# Tuning a nanobody against a hemerythrin-like protein

The target is a hemerythrin-like domain-containing protein from Actinomycetota: MCSYCGCKDIDLIGRYMDEHEQLVNELGILRRACDKQDLDAVQAACAHLAGLMQPHFDSEERSLFAVLREDEDFTEHVDDLCAEHGDLWGLFDAVKQGDFGGYKAFEDRLRVHMDREDNGLFPAAAVSLDGPSWERIMELA

The starting binder is a 114-residue nanobody: QVQLVESGGGLVQAGGSLRLSCAASGSIFRVIKMGWYRQAPGKQRELVAAISNKGRILYADSVKGRFTLSRDNAKNTVYLQMNSLKPEDTAVYYCNVFLDEVYWGQGTQVTVSS

Predicted structure:
Amino acid sequence: MCSYCGCKDIDLIGRYMDEHEQLVNELGILRRACDKQDLDAVQAACAHLAGLMQPHFDSEERSLFAVLREDEDFTEHVDDLCAEHGDLWGLFDAVKQGDFGGYKAFEDRLRVHMDREDNGLFPAAAVSLDGPSWERIMELA
Amino acid sequence: QVQLVESGGGLVQAGGSLRLSCAASGSIFRVIKMGWYRQAPGKQRELVAAISNKGRILYADSVKGRFTLSRDNAKNTVYLQMNSLKPEDTAVYYCNVFLDEVYWGQGTQVTVSS
């Protein structure tokens, strides 16, 4: 996990980065289940992973991303990240339904997505947004 | 394409000062954020300081009061003035730019001897 001391001091960014670490841990469990071709273990791991992914993506989209979208510097970045959430669910669903070989594409895309947030969007938002904007984001989170 | 040229690293005694610079060139209109990160051996890369295109500046708690980030807009250059250096500040320092994506410099070594 990439840790940014300054941006982790913003409570919401710290929460999202901690959730990224939890997602990475669950990816290891899913990988092992897929390697064993154990459908029951894969579906159990997918249930845990979805329980993390769904509220995480939803919170980002309704709060941080919604406010950032109003800033023309960030609009395209946020739209791309939202589209990536959709792509990730598609890859996730294929693995859940038994396409175990698809796990690597799913893991790679999720890791790239989290890196674009941890090393790109989150630090840029942390330095760019003012207090009133953060108040709005936290209310919507 | 964006090119980052870092300079100013080196060896300095504890309590001393260094000034790092990072000049950005190429397709650099509308840079959103410029900053400095560092990575010590065996540790994760961490943000040291960043400045946005709106002029806001963020510092890591570990460097507040000792490091000062400044920007020369005409040169698209950021400077990191590092004062009261400690052995703990020893690391490779990387320039970073956020534009359409994230761009990284090659890094410059800072070594603080006791």
């Amino acid at each position: 996990m990439c840790s940014y001391c300054g941006c982790k001091d913003i409570d919401l960014i710290g929460r999202y980065m901690d959730e990224h670490e939890q997602l990475v841990n669950e990816l290891g469990i899913l990988r092992r289940a897929c390697d064993k071709q154990d459908l029951d273990a894969v579906q159990a791991a997918c249930a845990h992973l979805a329980g993390l992914m769904q509220p995480h993506f939803d919170s980002e989209e309704r709060s941080l991303f919604a406010v950032l979208r109003e800033d023309e510097d960030f609009t395209e970045h946020v739209d791309d990240l939202c589209a990536e959430h959709g792509d990730l669910w598609g890859l996730f669903d294929a693995v859940k339904q038994g396409d175990f070989g698809g796990y690597k594409a799913f893991e790679d895309r999720l890791r790239v997505h989290m890196d674009r947030e941890d090393n790109g969007l989150f630090p840029a938002a942390a330095v760019s947004l003012d207090g009133p904007s953060w108040e709005r984001i936290m209310e919507l989170a | 394409q964006v090119q980052l040229v870092e300079s100013g690293g080196g060896l300095v005694q504890a309590g001393g000062s260094l000034r790092l610079s990072c000049a950005a060139s190429g397709s650099i209109f509308r840079v959103i954020k410029m900053g400095w990160y560092r990575q010590a051996p065996g540790k994760q890369r961490e943000l040291v300081a960043a400045i946005s295109n709106k002029g806001r500046i963020l510092y890591a708690d570990s460097v507040k009061g000792r490091f000062t980030l400044s920007r020369d807009n005409a040169k698209n250059t950021v400077y990191l003035q590092m004062n009261s250096l400690k052995p703990e500040d020893t690391a490779v320092y990387y320039c970073n730019v956020f534009l359409d994506e994230v761009y990284w410099g090659q890094g410059t070594q800072v070594t603080v001897s006791s």

The site is a largely helical surface. The target's Asp73, Phe74 and His77 form one side, and its stretch from Gly120 to Asp130, including the nonpolar Pro123, Ala124 and Val127, forms the other. All three of the nanobody's binding loops, CDR1 to CDR3, reach it.

Every structure here is predicted, and every verdict on binding is computed from those structures rather than measured. Mutations are always in the binder, and numbering runs sequentially along each chain rather than following an antibody scheme.

## Round 1

Q: What's your guess: does S52N + F98Y push predicted affinity up or down?

A: Up. In CDR2, Asn52 still rests on the target's Val127 and now hydrogen bonds to Ser128, which serine only leaned against. In CDR3, Tyr98 keeps phenylalanine's place against the target's His77, Gly120, Leu121 and Ala124 but leaves Phe74. The new hydrogen bond plausibly helps, though neither mutation is tested alone. Both carry forward.

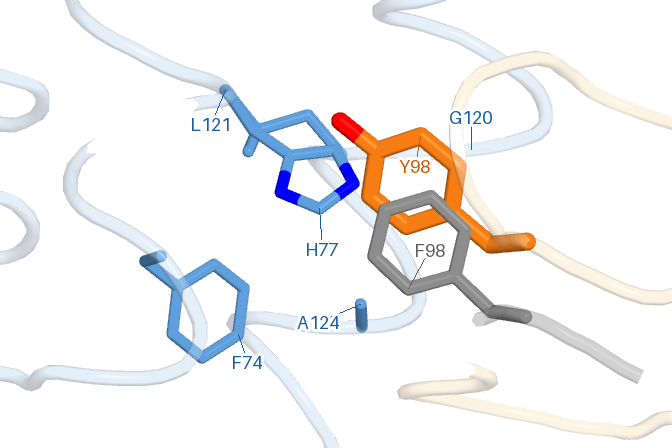
F98Y beside the target's Phe74, His77 and Leu121, with the old side chain gray, the new one orange and target residues blue. The close-ups each come from a single predicted structure, whose polar contacts are dashed; the description keeps to bonds found in a majority of the models.

## Round 2

Q: Would a K33V + R56K + L58M + L99K variant be expected to lose grip?

A: Yes, its predicted grip loosens. Val33 in CDR1 trades the target's Pro123 for Val127. In CDR2, Lys56 loses arginine's hydrogen bond to the target's Ser128 backbone, and Met58 loses its Gly6. Lys99 in CDR3 keeps the backbone bond to the target's His77. No single culprit stands out, and the round 1 design stays.

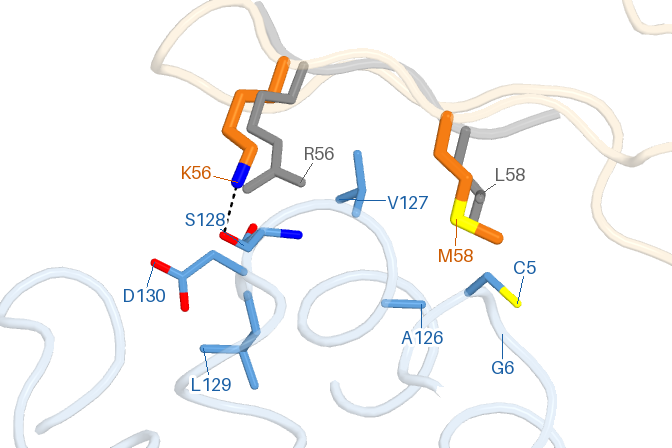
R56K and L58M near the target's Gly6 and Ala126 through Asp130.

## Round 3

Q: Does K33V + R56K show enhanced predicted affinity over the best design so far?

A: No, it is greatly diminished. Val33 touches only the target's Ala124, and Lys56 bonds to the backbone of Leu129 instead of Ser128. The pose shifts, pulling the binder's Ile32 off the target's Phe74 and His77. Losing that nonpolar contact may be part of the cost.

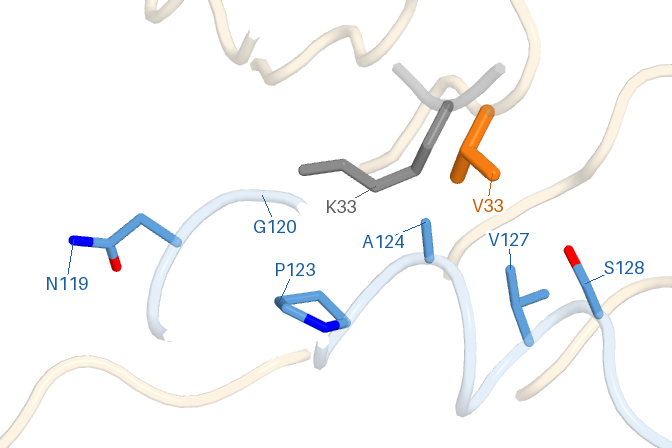
K33V near the target's Pro123, Ala124 and Val127.

## Round 4

Q: Which way does K33V + L58M move modelled affinity?

A: Sharply down. Val33 gives up the target's Pro123, and Met58 its Gly6. The binder's Ile32 again leaves the target's Phe74 and His77, and Leu99 loses its backbone bond to His77. K33V is common to three setbacks, so the long lysine may help seat this version of CDR1. Why round 2 suffers less while containing both pairs is unclear.

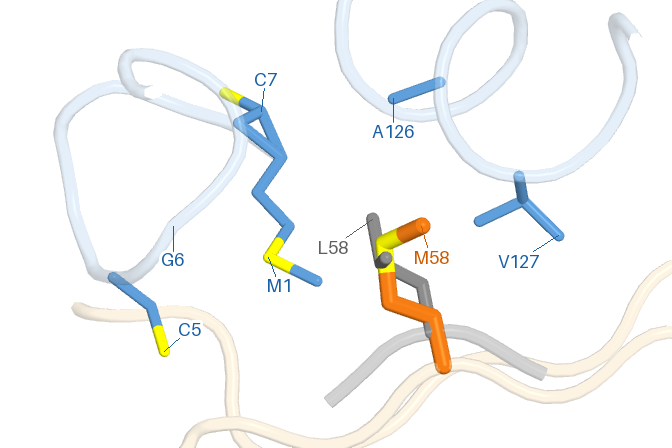
L58M near the target's Gly6, Ala126 and Val127.

## Round 5

Q: If A50L + Y59R were made, would the modelled grip weaken?

A: No, it stays about the same. In CDR2, Leu50 reaches the target's Pro123, where alanine merely grazed Val127. Position 59 has no lasting contact either way. The binder's Asn96 loses a hydrogen bond to the target's Asn119 backbone, perhaps cancelling any gain. Neither mutation is kept.

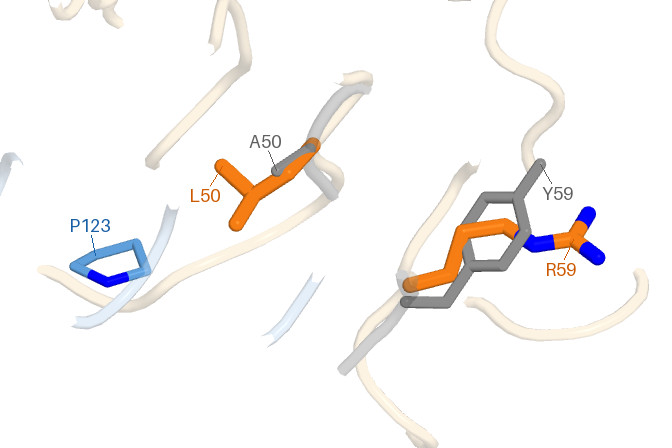
A50L and Y59R with the target's Pro123.

## Round 6

Q: Is R56K + L99K predicted to bind more tightly than the best design so far?

A: No, comparably. Lys56 makes arginine's hydrogen bond to the target's Ser128 backbone. Position 99 holds the target's His77 through its own backbone, which probably explains why the side chain can change. The round 1 design remains.

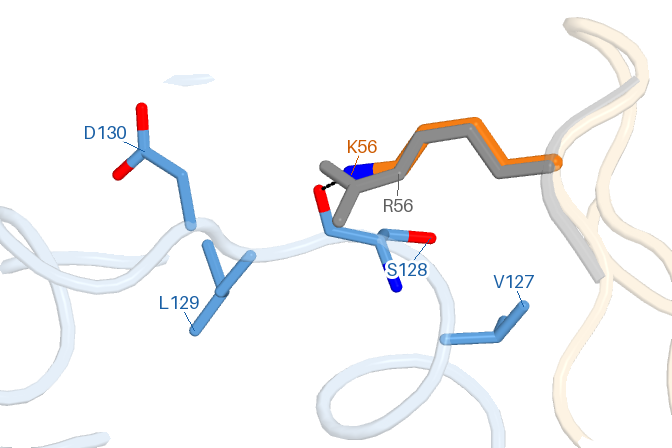
R56K beside the target's Val127, Ser128 and Leu129.

## Round 7

Q: Do you think L58F + Y59D + Y98V + D100E raises or lowers predicted affinity?

A: It lowers it drastically, and no reliable pose emerges. Valine is probably too short to replace Tyr98's ring against the target's His77 and Leu121. But Leu58 also sat at the interface and Asp100 at its edge, so the blame cannot be assigned.

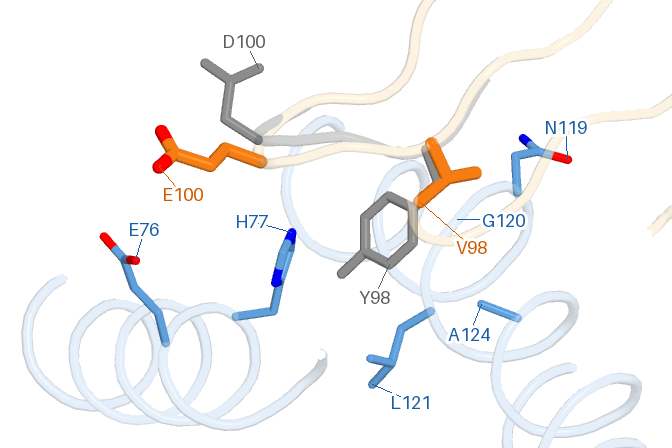
Y98V and D100E overlaid on the earlier pose, near the target's His77, Gly120 and Leu121.

## Round 8

Q: Would N53F + E101Y loosen the computed grip?

A: Yes, greatly, and the binder docks differently. In CDR2, Phe53 cannot donate asparagine's hydrogen bond to the target's Asp73. In CDR3, Tyr101 bonds to the target's Asp115 and lies against Arg116 and Asn119, where glutamate only brushed Arg116. New contacts need not make a better complex.

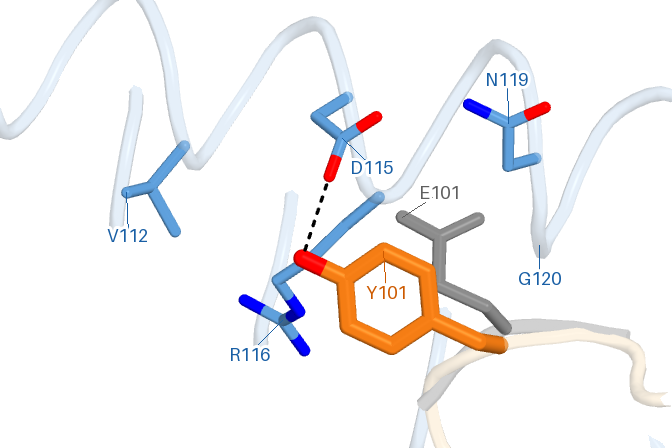
E101Y near the target's Asp115, Arg116 and Asn119, with the old binder overlaid on the new pose.

## Round 9

Q: Does I51F + N52D improve on the predicted affinity of the best design so far?

A: No, it falls steeply, leaving no trustworthy pose. Aspartate lacks Asn52's hydrogen-bond donor and would put a charge against the target's greasy Val127. Ile51 had no stable target contact, but a bulky ring there could distort CDR2.

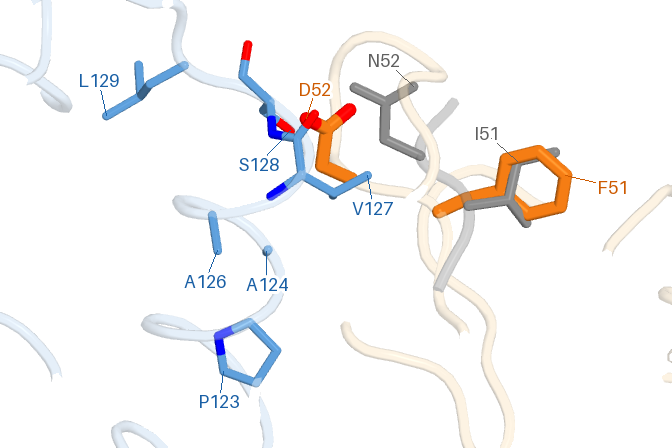
N52D and I51F overlaid on the earlier pose, near the target's Val127 and Ser128.

## Round 10

Q: What's your call on A50T + Y98R: does modelled affinity go up or down?

A: Far down, with no dependable docking. Ala50 hardly touched the target, whereas Tyr98 lay against its His77, Leu121 and Ala124. Arginine would bring a charge into that mostly nonpolar spot, near the target's own Arg116, making it the likelier cause.

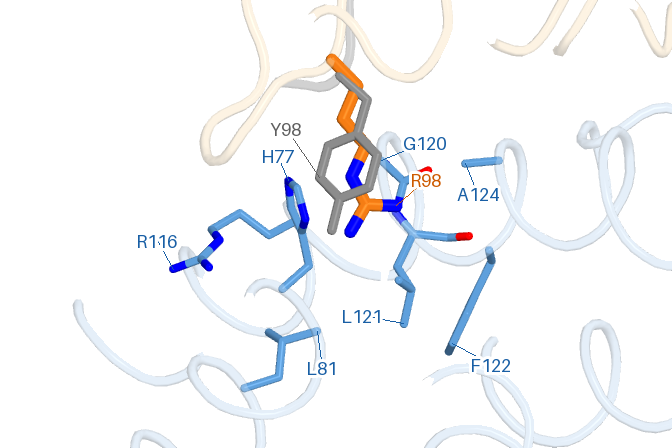
Y98R overlaid on the earlier pose, among the target's His77, Arg116 and Leu121.

## Round 11

Q: Is an R30G + I32L + R56K + L58M variant predicted to lose grip?

A: No, its predicted grip tightens. In CDR1, Leu32 keeps isoleucine's contacts with the target's Phe74 and His77 and adds Asp73 and Ala124, spanning both sides of the site. Gly30 gives up a salt bridge to the target's Glu76. Lys56 trades its hydrogen bond for contact with the target's Val127, and Met58 holds Ala126 and Val127 but loses Gly6. Leucine's wider reach is a plausible source of the gain, though it is not isolated. All four carry forward.

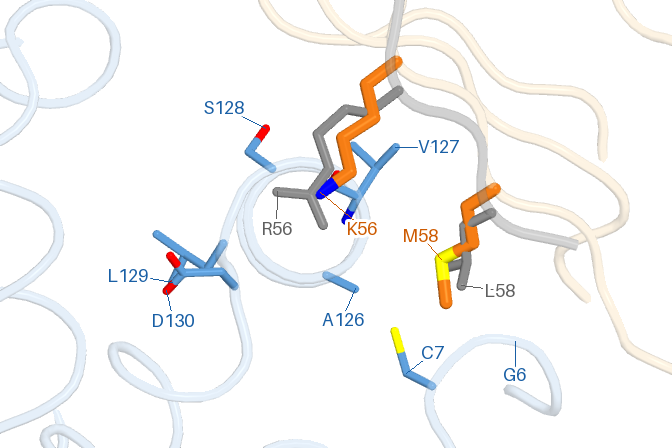
L58M and R56K near the target's Ala126, Val127 and Ser128.

## Round 12

Q: Does M58L + D100E show higher computed affinity than the best design so far?

A: No, it is comparable. Leu58 covers the target's Ala126 and Val127 as methionine does, and adds Tyr4. Either acid at 100 just skims the target's Arg116. Both swaps preserve the chemistry, and the round 11 design stays.

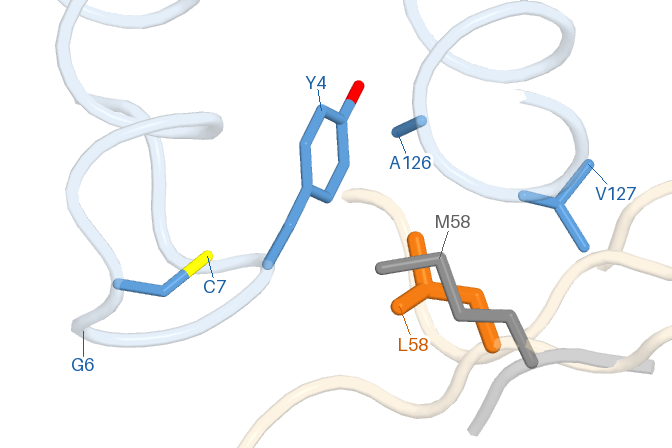
M58L near the target's Tyr4, Ala126 and Val127.

## Round 13

Q: Would you expect K33S + Y98R to send predicted affinity up or down?

A: Steeply down, without a credible pose. Lys33 had been bonding to the target's Asn119 backbone and lying along Pro123 and Ala124, a reach serine lacks. Y98R has now accompanied this result with two different partners, strengthening the case for a ring at 98.

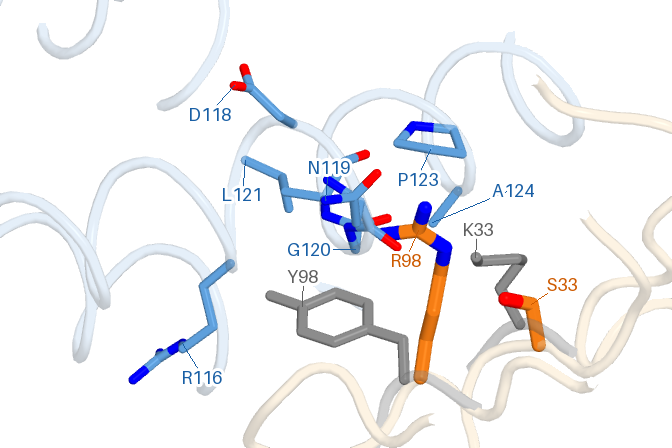
Y98R and K33S overlaid on the earlier pose, near the target's Asn119, Leu121 and Ala124.

## Round 14

Q: With I28L + K33V, does the modelled grip slip?

A: No, it tightens, and both mutations carry forward. Position 28 in CDR1 has no lasting target contact before or after. Val33 keeps only the target's Ala124, dropping Pro123 and the Asn119 bond, while the binder's Tyr98 leaves Ala124. These contacts do not explain the gain. K33V accompanied losses when its neighbour was Ile32, so Leu32 or Leu28 may seat the loop in a way that suits valine.

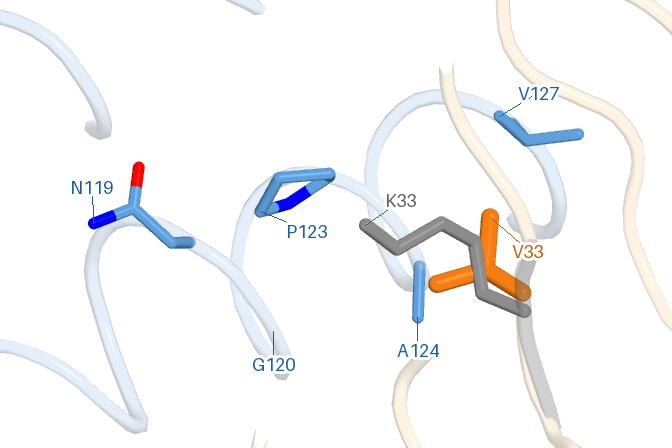
K33V near the target's Asn119, Pro123 and Ala124.

## Round 15

Q: Is predicted affinity enhanced by A50F + M58E, relative to the best design so far?

A: No, it is diminished. Phe50 gains a hold on the target's Pro123 and Val127, but Glu58 loses Ala126 and sets a charge beside Val127. That nonpolar patch probably prefers methionine or leucine, although the larger ring at 50 may share the blame.

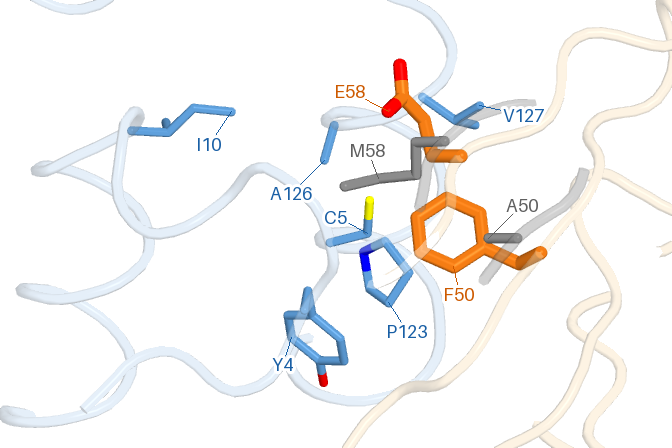
M58E and A50F near the target's Pro123, Ala126 and Val127.

## Round 16

Q: In your view, does N52L + V102A shift computed affinity up or down?

A: A long way down, and the pose becomes uncertain. Leucine cannot make Asn52's hydrogen bond to the target's Ser128. In CDR3, alanine offers less surface than Val102 did against the target's Arg116 and Asn119. Either change could matter.

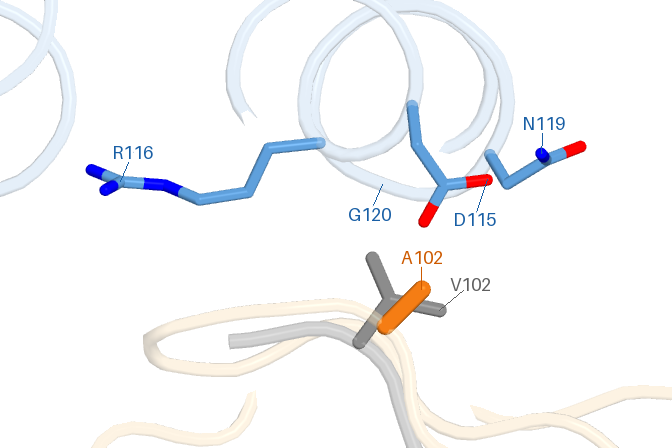
V102A overlaid on the earlier pose, near the target's Arg116 and Asn119.

## Round 17

Q: Would L32I + N96Y cost the binder predicted grip?

A: Yes, a great deal. Ile32 keeps the target's Asp73 and Phe74 but loses His77 and Ala124. In CDR3, Tyr96 forfeits asparagine's bond to the target's Asn119 backbone, and the binder's Val102 comes away from Arg116 and Asn119. This fits a preference for Leu32, though the bulky tyrosine may itself disturb the interface.

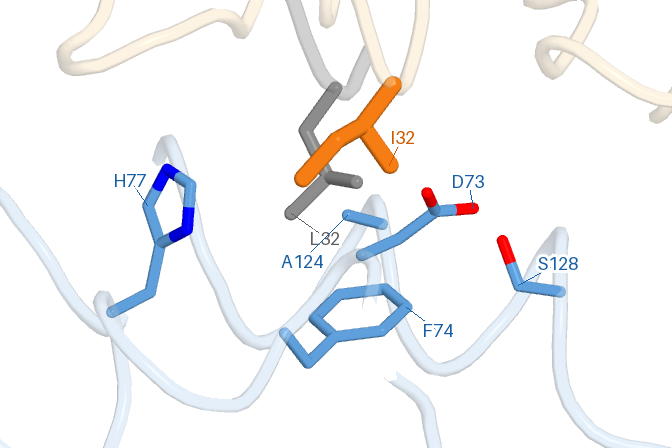
L32I near the target's Phe74, His77 and Ala124.

## What this target wants

The best design overall comes from round 14. It carries I28L + R30G + I32L + K33V + S52N + R56K + L58M + F98Y, has a confidently modelled interface, and is predicted to bind far better than the start.

Its sequence is: QVQLVESGGGLVQAGGSLRLSCAASGSLFGVLVMGWYRQAPGKQRELVAAINNKGKIMYADSVKGRFTLSRDNAKNTVYLQMNSLKPEDTAVYYCNVYLDEVYWGQGTQVTVSS

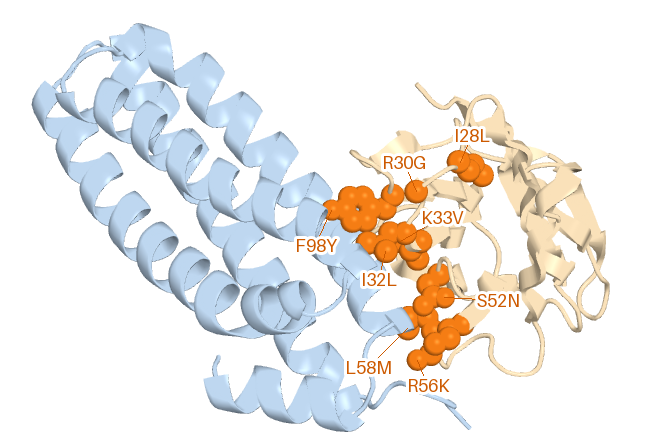
The final complex, with the target pale blue, the binder pale orange and side chains that differ from the start as orange spheres.

Mutations always came in groups, so each preference is an inference. The predictions favor a nonpolar centre: leucine at binder position 32 spanning the target's Phe74, His77 and Ala124, an aromatic ring at 98 against its His77 and Leu121, and methionine or leucine at 58 over its Ala126 and Val127.

Around that centre, they favor keeping the binder's polar partners: Asn52 for the target's Ser128, Asn53 and Lys54 for its Asp73, and Asn96 for its Asn119 backbone. The binder's Val102 also stays, resting on the target's Arg116 and Asn119. Position 56 accepts lysine or arginine, and 99 accepts leucine or lysine. Valine at 33 depends on context, and is favored only in the design that also has Leu28 and Leu32.

The predictions argue against arginine or valine at 98, glutamate at 58, aspartate or leucine at 52, and bulky rings in place of the hydrogen-bonding asparagines at 53 and 96.